# Designing a minibinder for a DUF1971 protein

The target is a DUF1971 domain-containing protein from Alteraurantiacibacter. Its site spans strands, loops and a short helical stretch, mixing hydrophobic side chains with positively charged ones.

Target sequence: MSDEFGTSQVPENLQALREIGPFNADTIPRGLLAEHRLKPGRWARLCLSEGELDFVWDDGSNTSEHLVAPAVIMVPPERPHHLELMGDISVTITFMAEPETTTD

Starting minibinder, 79 residues: SRVREILKKGFRDFMKLANRFGGYPPGWLDLYAKLQAAAESGSFELFKKYVREFVKDYPKEQREAAERLLKELEKLVKQ

The two are predicted to dock like this:
């Protein structure tokens, strides 16, 4: 599975919190298809195992990434985005936490 | 285990219902995680609480649909 974007910017030691999916087009939460963002200190790994979709940044850049399975994208904290589907898909999302920055 | 399976199916049914509504509330990602955890732990009381939080600002008919789903789940849990 290729890591196309953001891998060099991904903090070390992210801690997996929860995995959701696999989703198809019928079961994917509609909130993912509308603008949303992760909380500070929270990342997500989106794994597309079937199909294709557009990952759209809603932060004024108005850029998108066209993903064709197999694909992985790392979603950083706070950056608004949404998904656009063109057909059926299989998507699994792992939510992750940054390590505590003040911890010794 | 039986209650957990009932609630896991109820969670899927609720998310299908919510997908037919006009959009998700602010903070829905946190509520999604809480609903999933409540189902996995077999806690109908927590599941019911979080469904109600999820739909609290929806139109009356949509809140009533969620209440009907909760009533069906309650019957199954109490069998």
């Amino acid at each position: 599975m290729s890591d196309e974007f953001g891998t060099s910017q991904v903090p070390e030691n992210l801690q997996a919190l929860r995995e959701i999916g696999p989703f198809n087009a019928d079961t994917i939460p509609r909130g993912l298809l509308a603008e949303h963002r992760l909380k500070p200190g929270r990342w997500a790994r989106l794994c597309l195992s079937e199909g294709e979709l557009d990952f759209v940044w809603d932060d004024g850049s108005n850029t998108s990434e066209h993903l064709v399975a197999p694909a992985v994208i790392m979603v950083p904290p706070e950056r608004p985005h949404h998904l656009e589907l063109m057909g059926d898909i299989s998507v699994t999302i792992t939510f992750m936490a940054e390590p505590e920055t003040t911890t010794d | 285990s039986r209650v957990r399976e009932i609630l896991k199916k109820g969670f899927r049914d609720f998310m299908k219902l919510a997908n037919r509504f006009g959009g998700y509330p602010p903070g829905w990602l946190d509520l999604y995680a809480k609903l999933q955890a409540a189902a996995e732990s077999g806690s109908f009381e927590l599941f019911k609480k979080y469904v109600r939080e999820f739909v609290k600002d929806y139109p009356k008919e949509q809140r009533e649909a969620a209440e009907r789903l909760l009533k069906e789940l309650e019957k199954l849990v109490k069998q």

All structures and outcomes here are computed predictions, and none comes from an experiment. Each variant is built on and compared with the parent, the best design so far. Replacements always refer to the binder.

## 1. N19Y and W28L

Asn19 in helix 1 hydrogen-bonds to the backbone of target Ile28 and Arg30, while Trp28 in helix 2 rests on target Pro29, Gly31 and Leu32. What do N19Y and W28L do?

The variant ranks far worse, with no reliable placement on the target. Lost hydrogen bonds or the missing tryptophan rings could be responsible.

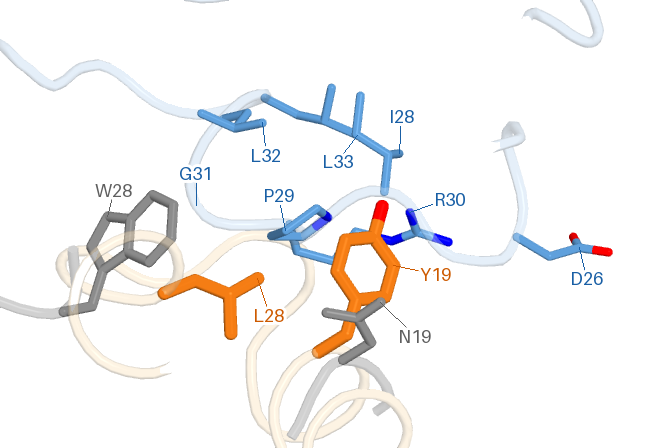
N19Y and W28L overlaid on the parent's pose near target Ile28 to Leu32, with old side chains gray, new ones orange and target residues blue. In every panel, a dashed line is a polar contact in that particular model; the text counts only contacts that most of the models share.

## 2. N19D and G27Y

Suppose N19D changes that same asparagine, while G27Y enlarges a loop glycine with no steady target contact. Where does the variant land?

It ranks better and becomes the parent. Asp19 loses the backbone hydrogen bonds but stays against target Arg30, whose charge it complements. Tyr27 lies along target Arg37 to Pro40 and hydrogen-bonds to target Glu78. Either replacement may supply the gain.

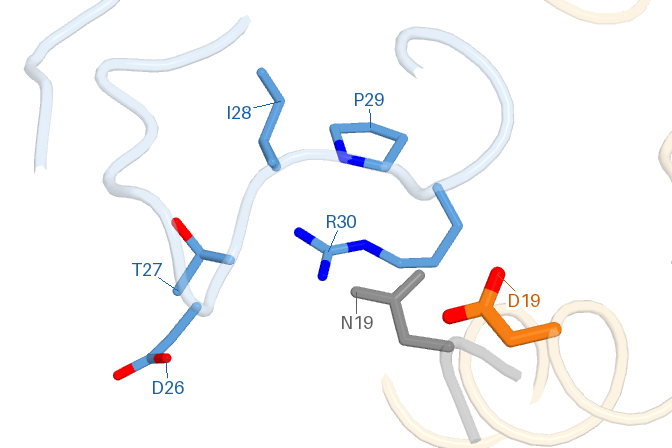
N19D beside target Ile28, Pro29 and Arg30.

## 3. Y32L and Q36R

In helix 2, Tyr32 meets target Ile20, Phe23 and Pro29, and Gln36 hydrogen-bonds to target Arg18. How do Y32L and Q36R fare?

Together they rank far lower, leaving the binding arrangement uncertain. Leucine may underfill the ring's space, and the new arginine may repel target Arg18.

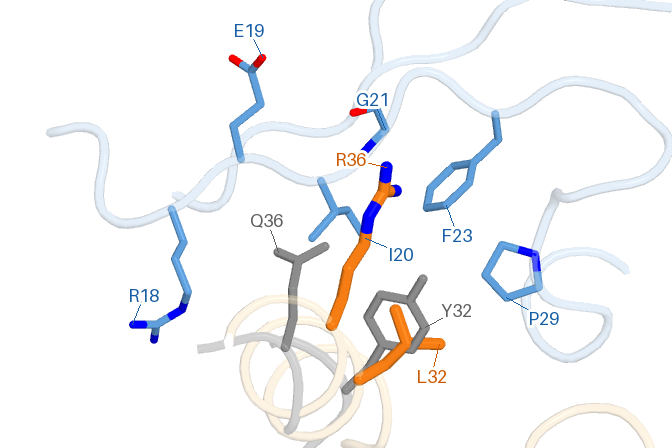
Y32L and Q36R near target Arg18, Ile20, Phe23 and Pro29.

## 4. Y24L and L29T

The binder's loop residue Tyr24 touches target Gly31 and hydrogen-bonds to the backbone of target Arg30. Leu29 in helix 2 contacts target Leu32, Leu38 and Phe95. What follows from Y24L and L29T?

The design ranks worse. Leu24 only grazes target Gly31, and Thr29 keeps just target Phe95, so thinner packing is a plausible cause.

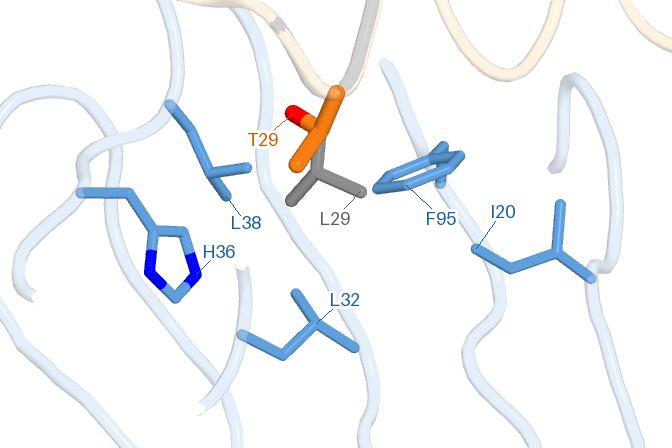
L29T among target Leu32, Leu38 and Phe95.

## 5. P26L and D30E

Pro26 in the binder's loop has no steady partner, whereas Asp30 in helix 2 forms a salt bridge with target Lys39. What happens with P26L and D30E?

This pair ranks higher and is carried forward. Leu26 reaches target Arg37, and Glu30 bridges to target Lys39 and Arg42, although binder Tyr24 loses its hydrogen bond. Greater reach at either position may help.

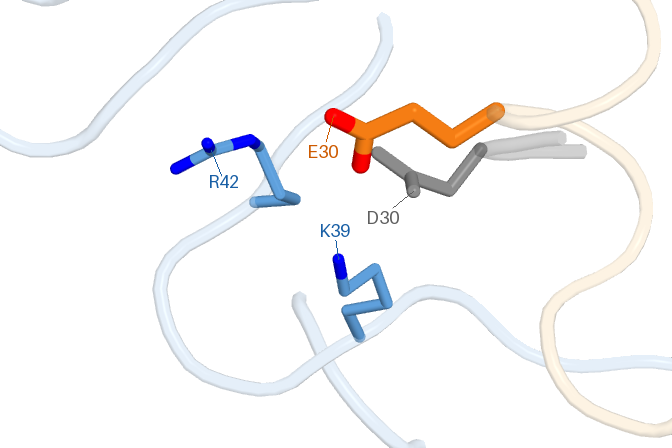
D30E beside target Lys39 and Arg42.

## 6. Y27R and A37M

Tyr27 lines the target loop from Arg37 to Pro40, and Ala37 in helix 2 just brushes target Arg18. Do Y27R and A37M help or hurt?

They rank far worse, and no dependable complex emerges. Arginine beside target Arg37 and Lys39 may be repelled, though the bulkier methionine could also contribute.

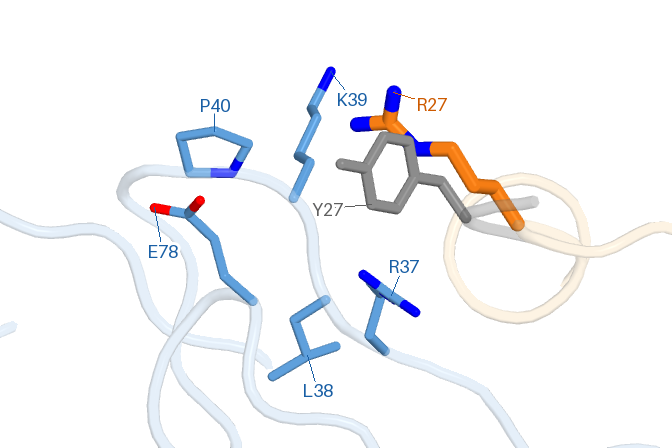
Y27R near target Arg37 to Pro40 and Glu78.

## 7. W28F and K34D

Trp28 covers target Pro29, Gly31 and Leu32. Further along helix 2, Lys34 sits near the likewise positive target Lys39. What comes of W28F and K34D?

The result ranks better and takes over as parent. Phe28 keeps the same partners, and Asp34 has no steady contact. Binder Leu26 gains a backbone-to-backbone hydrogen bond with target Arg37, while binder Tyr24 and Leu29 reach target Arg30 and Ile93, respectively. Relieved repulsion or a snugger fit may outweigh the loss of Glu30's salt bridges and of Tyr27's contact with target Pro40.

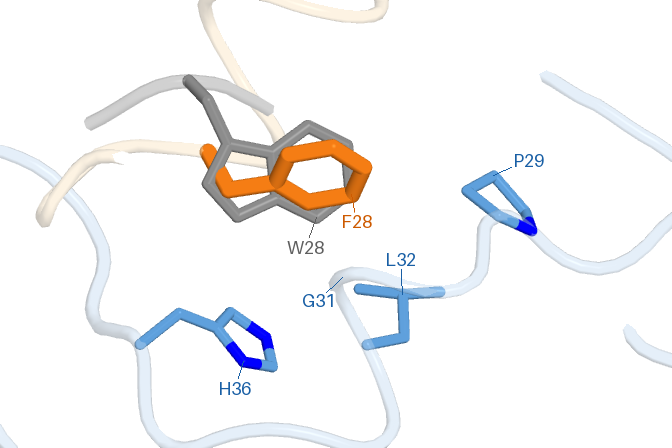
W28F against target Pro29, Gly31 and Leu32.

## 8. Y24W and Y27E

Tyr24 now leans on target Arg30 and Gly31, and Tyr27 on target Arg37, Leu38 and Lys39. How does the design respond to Y24W and Y27E?

It ranks much lower. Trp24 retains its partners and Leu26 adds target Glu35, but Glu27 holds only target Lys39. Burying a charge against this loop may be costly, although the larger ring at 24 could share the blame.

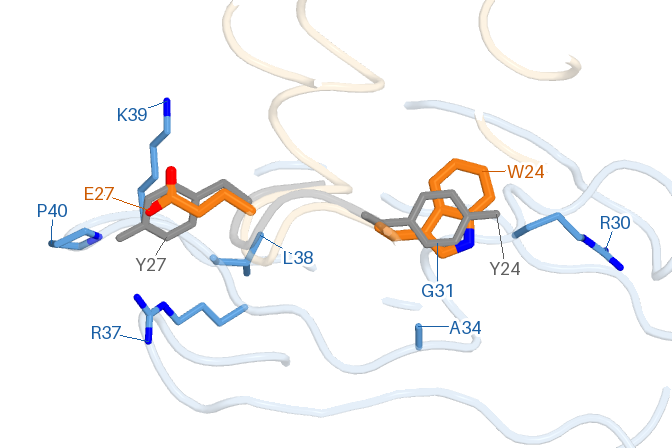
Y24W and Y27E near target Arg30, Gly31 and Arg37 to Lys39.

## 9. L26M and F28M

Leu26 engages target Arg37 through packing and its backbone, while Phe28 sits over target Pro29, Gly31 and Leu32. What if L26M and F28M put methionine at both?

The variant ranks far worse and cannot be placed with confidence. A flexible chain may substitute poorly for the flat ring at 28, though that change is not isolated.

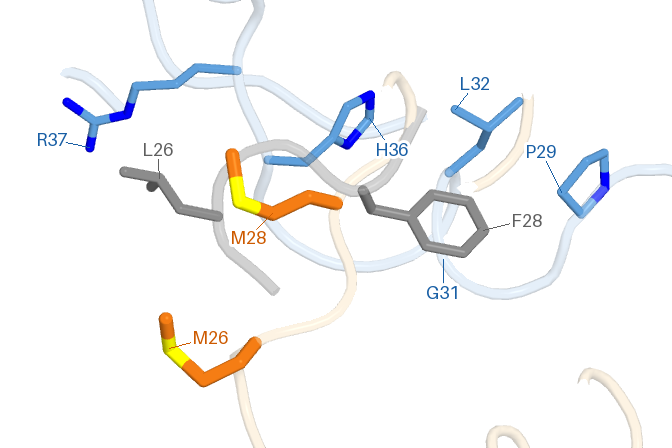
L26M and F28M overlaid on the parent's pose near target Pro29, Gly31, Leu32 and Arg37.

## 10. F28M and A33Q

Now F28M replaces that same ring alongside A33Q, which changes a helix 2 alanine touching target Phe95. How does this pairing compare with the parent?

It too ranks far lower, without a trustworthy placement. Suspicion of Met28 grows, but glutamine may also crowd the interface.

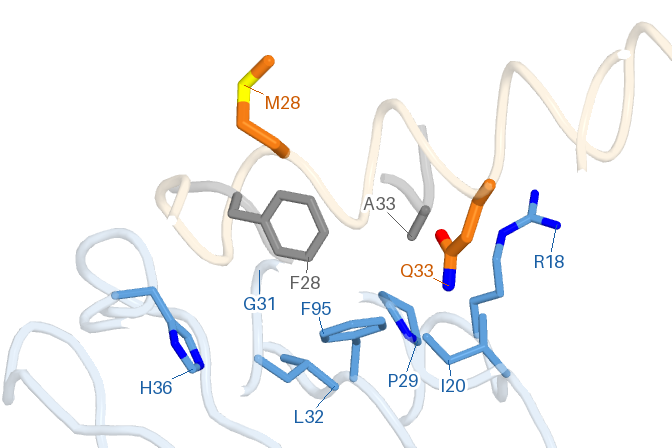
F28M and A33Q near target Arg18, Pro29, Leu32 and Phe95.

## 11. L26V and E40L

Leu26 lies against target Arg37, and Glu40 in helix 2 no longer has its initial salt bridge to target Arg18. What is the effect of L26V and E40L?

The ranking is about level, so the parent stays. Val26 preserves the packing and the backbone hydrogen bond, and Leu40 finds no steady partner, which probably explains the tie.

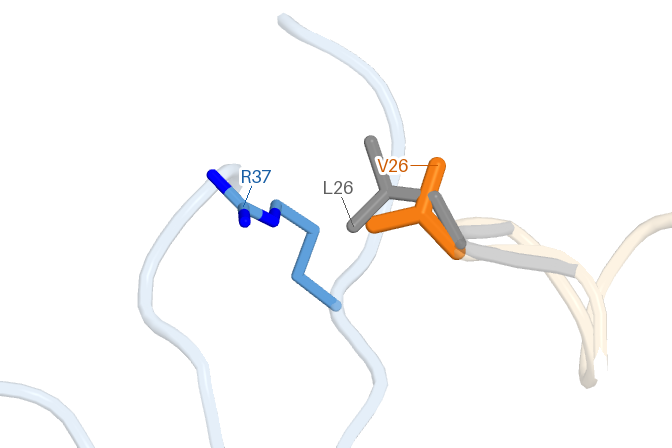
L26V beside target Arg37.

## 12. A37N and E53M

Binder Ala37 hardly reaches target Arg18, and Glu53 in helix 3 makes no lasting target contact. Where do A37N and E53M leave the design?

It ranks about the same, and neither is kept. Asn37 contacts and hydrogen-bonds to target Arg18, while Met53 stays uninvolved. The contacts do not explain why the added bond brings no gain.

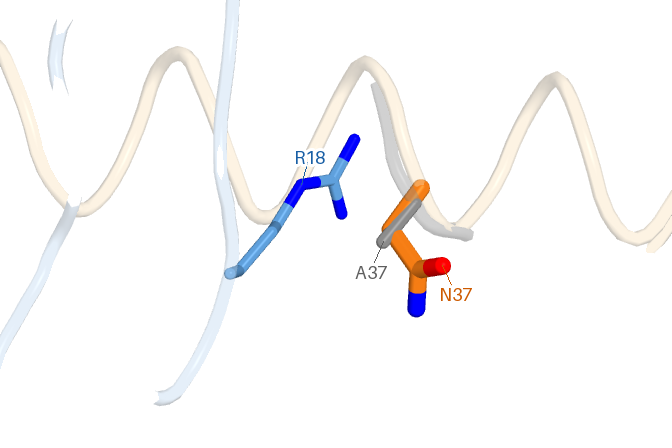
A37N beside target Arg18.

## 13. F28K and Y32L

Phe28 and Tyr32 share target Pro29, the first also meeting target Gly31 and Leu32, the second target Ile20 and Phe23. What do F28K and Y32L bring?

They rank far worse, with no convincing docked arrangement. Removing both rings and setting a charge against hydrophobic surface probably undermines the interface.

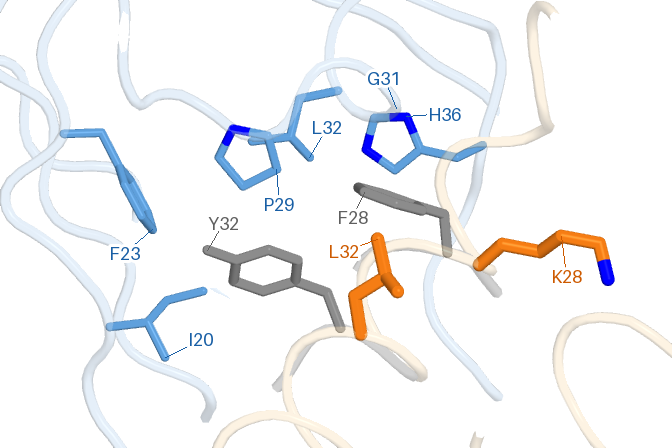
F28K and Y32L overlaid on the parent's pose near target Ile20, Phe23, Pro29 and Leu32.

## 14. Y27V and L29A

Tyr27 spans target Arg37 to Lys39, and Leu29 touches target Leu32, Ile93 and Phe95. What happens when Y27V and L29A shrink both?

The ranking hardly moves, and the parent remains. Val27 retains only target Lys39, and Ala29 only target Phe95, so contacts alone do not explain this tolerance. Staying nonpolar may matter more here than size.

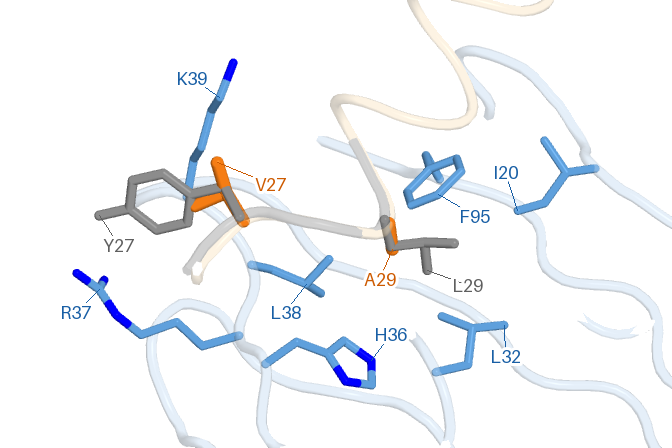
Y27V and L29A near target Leu32, Arg37 to Lys39 and Phe95.

## 15. L29I and A33Q

Leu29 and Ala33 both meet target Phe95, with the leucine also on target Leu32 and Ile93. How do L29I and A33Q perform?

The variant ranks lower. Ile29 trades target Ile93 for Ile20 and Pro29, and Gln33 adds packing and a hydrogen bond with target Arg18. These contacts offer no clear explanation. Glutamine may be too bulky, or isoleucine, beta-branched like threonine, may suit the helix poorly.

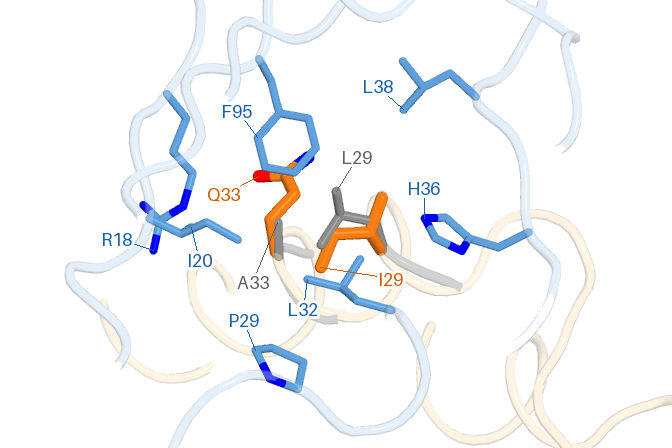
L29I and A33Q among target Arg18, Ile20, Pro29, Leu32 and Phe95.

## 16. E30A and Y32F

Glu30 rests against target Leu38, Lys39, Arg42 and Phe95 and hydrogen-bonds to that lysine's backbone. Tyr32 contacts target Ile20, Phe23 and Pro29. What results from E30A and Y32F?

The pair ranks much worse. Ala30 merely skims target Phe95, and Phe32 loses target Phe23. The missing glutamate contacts seem a likely cause, but the tyrosine hydroxyl may matter too.

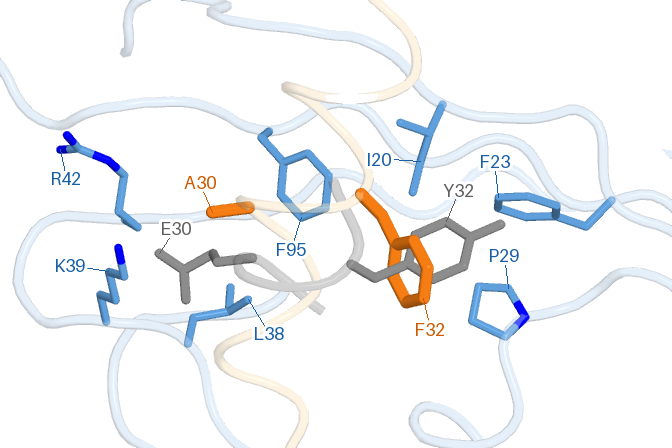
E30A and Y32F near target Phe23, Lys39, Arg42 and Phe95.

## What the target wants

The best design is variant 7, which carries N19D, P26L, G27Y, W28F, D30E and K34D. It ranks far better than the start, and its interface is confidently predicted.

Final sequence: SRVREILKKGFRDFMKLADRFGGYPLYFLELYADLQAAAESGSFELFKKYVREFVKDYPKEQREAAERLLKELEKLVKQ

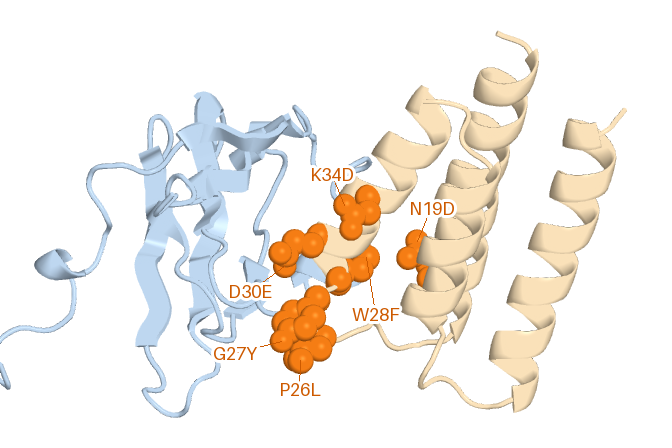
The final complex, with the target pale blue, the binder pale orange and side chains that differ from the start as orange spheres.

Because replacements come in pairs, preferences at single positions are inferences. The predictions favor aromatic binder residues, Phe28 and Tyr32, around target Pro29. Facing target Phe95, they favor leucine or alanine at 29 and a small residue at 33, with glutamate at 30 reaching target Lys39 and Arg42. Binder Asp19 and Tyr24 suit target Arg30. Along target Arg37 to Lys39, the preference is for leucine or valine at 26 and an uncharged tyrosine or valine at 27.

The predictions argue against losing the rings at binder positions 28 and 32, trimming Glu30, putting a charge at 27 or a beta-branched residue at 29, and placing positive side chains near target Arg18 or Lys39.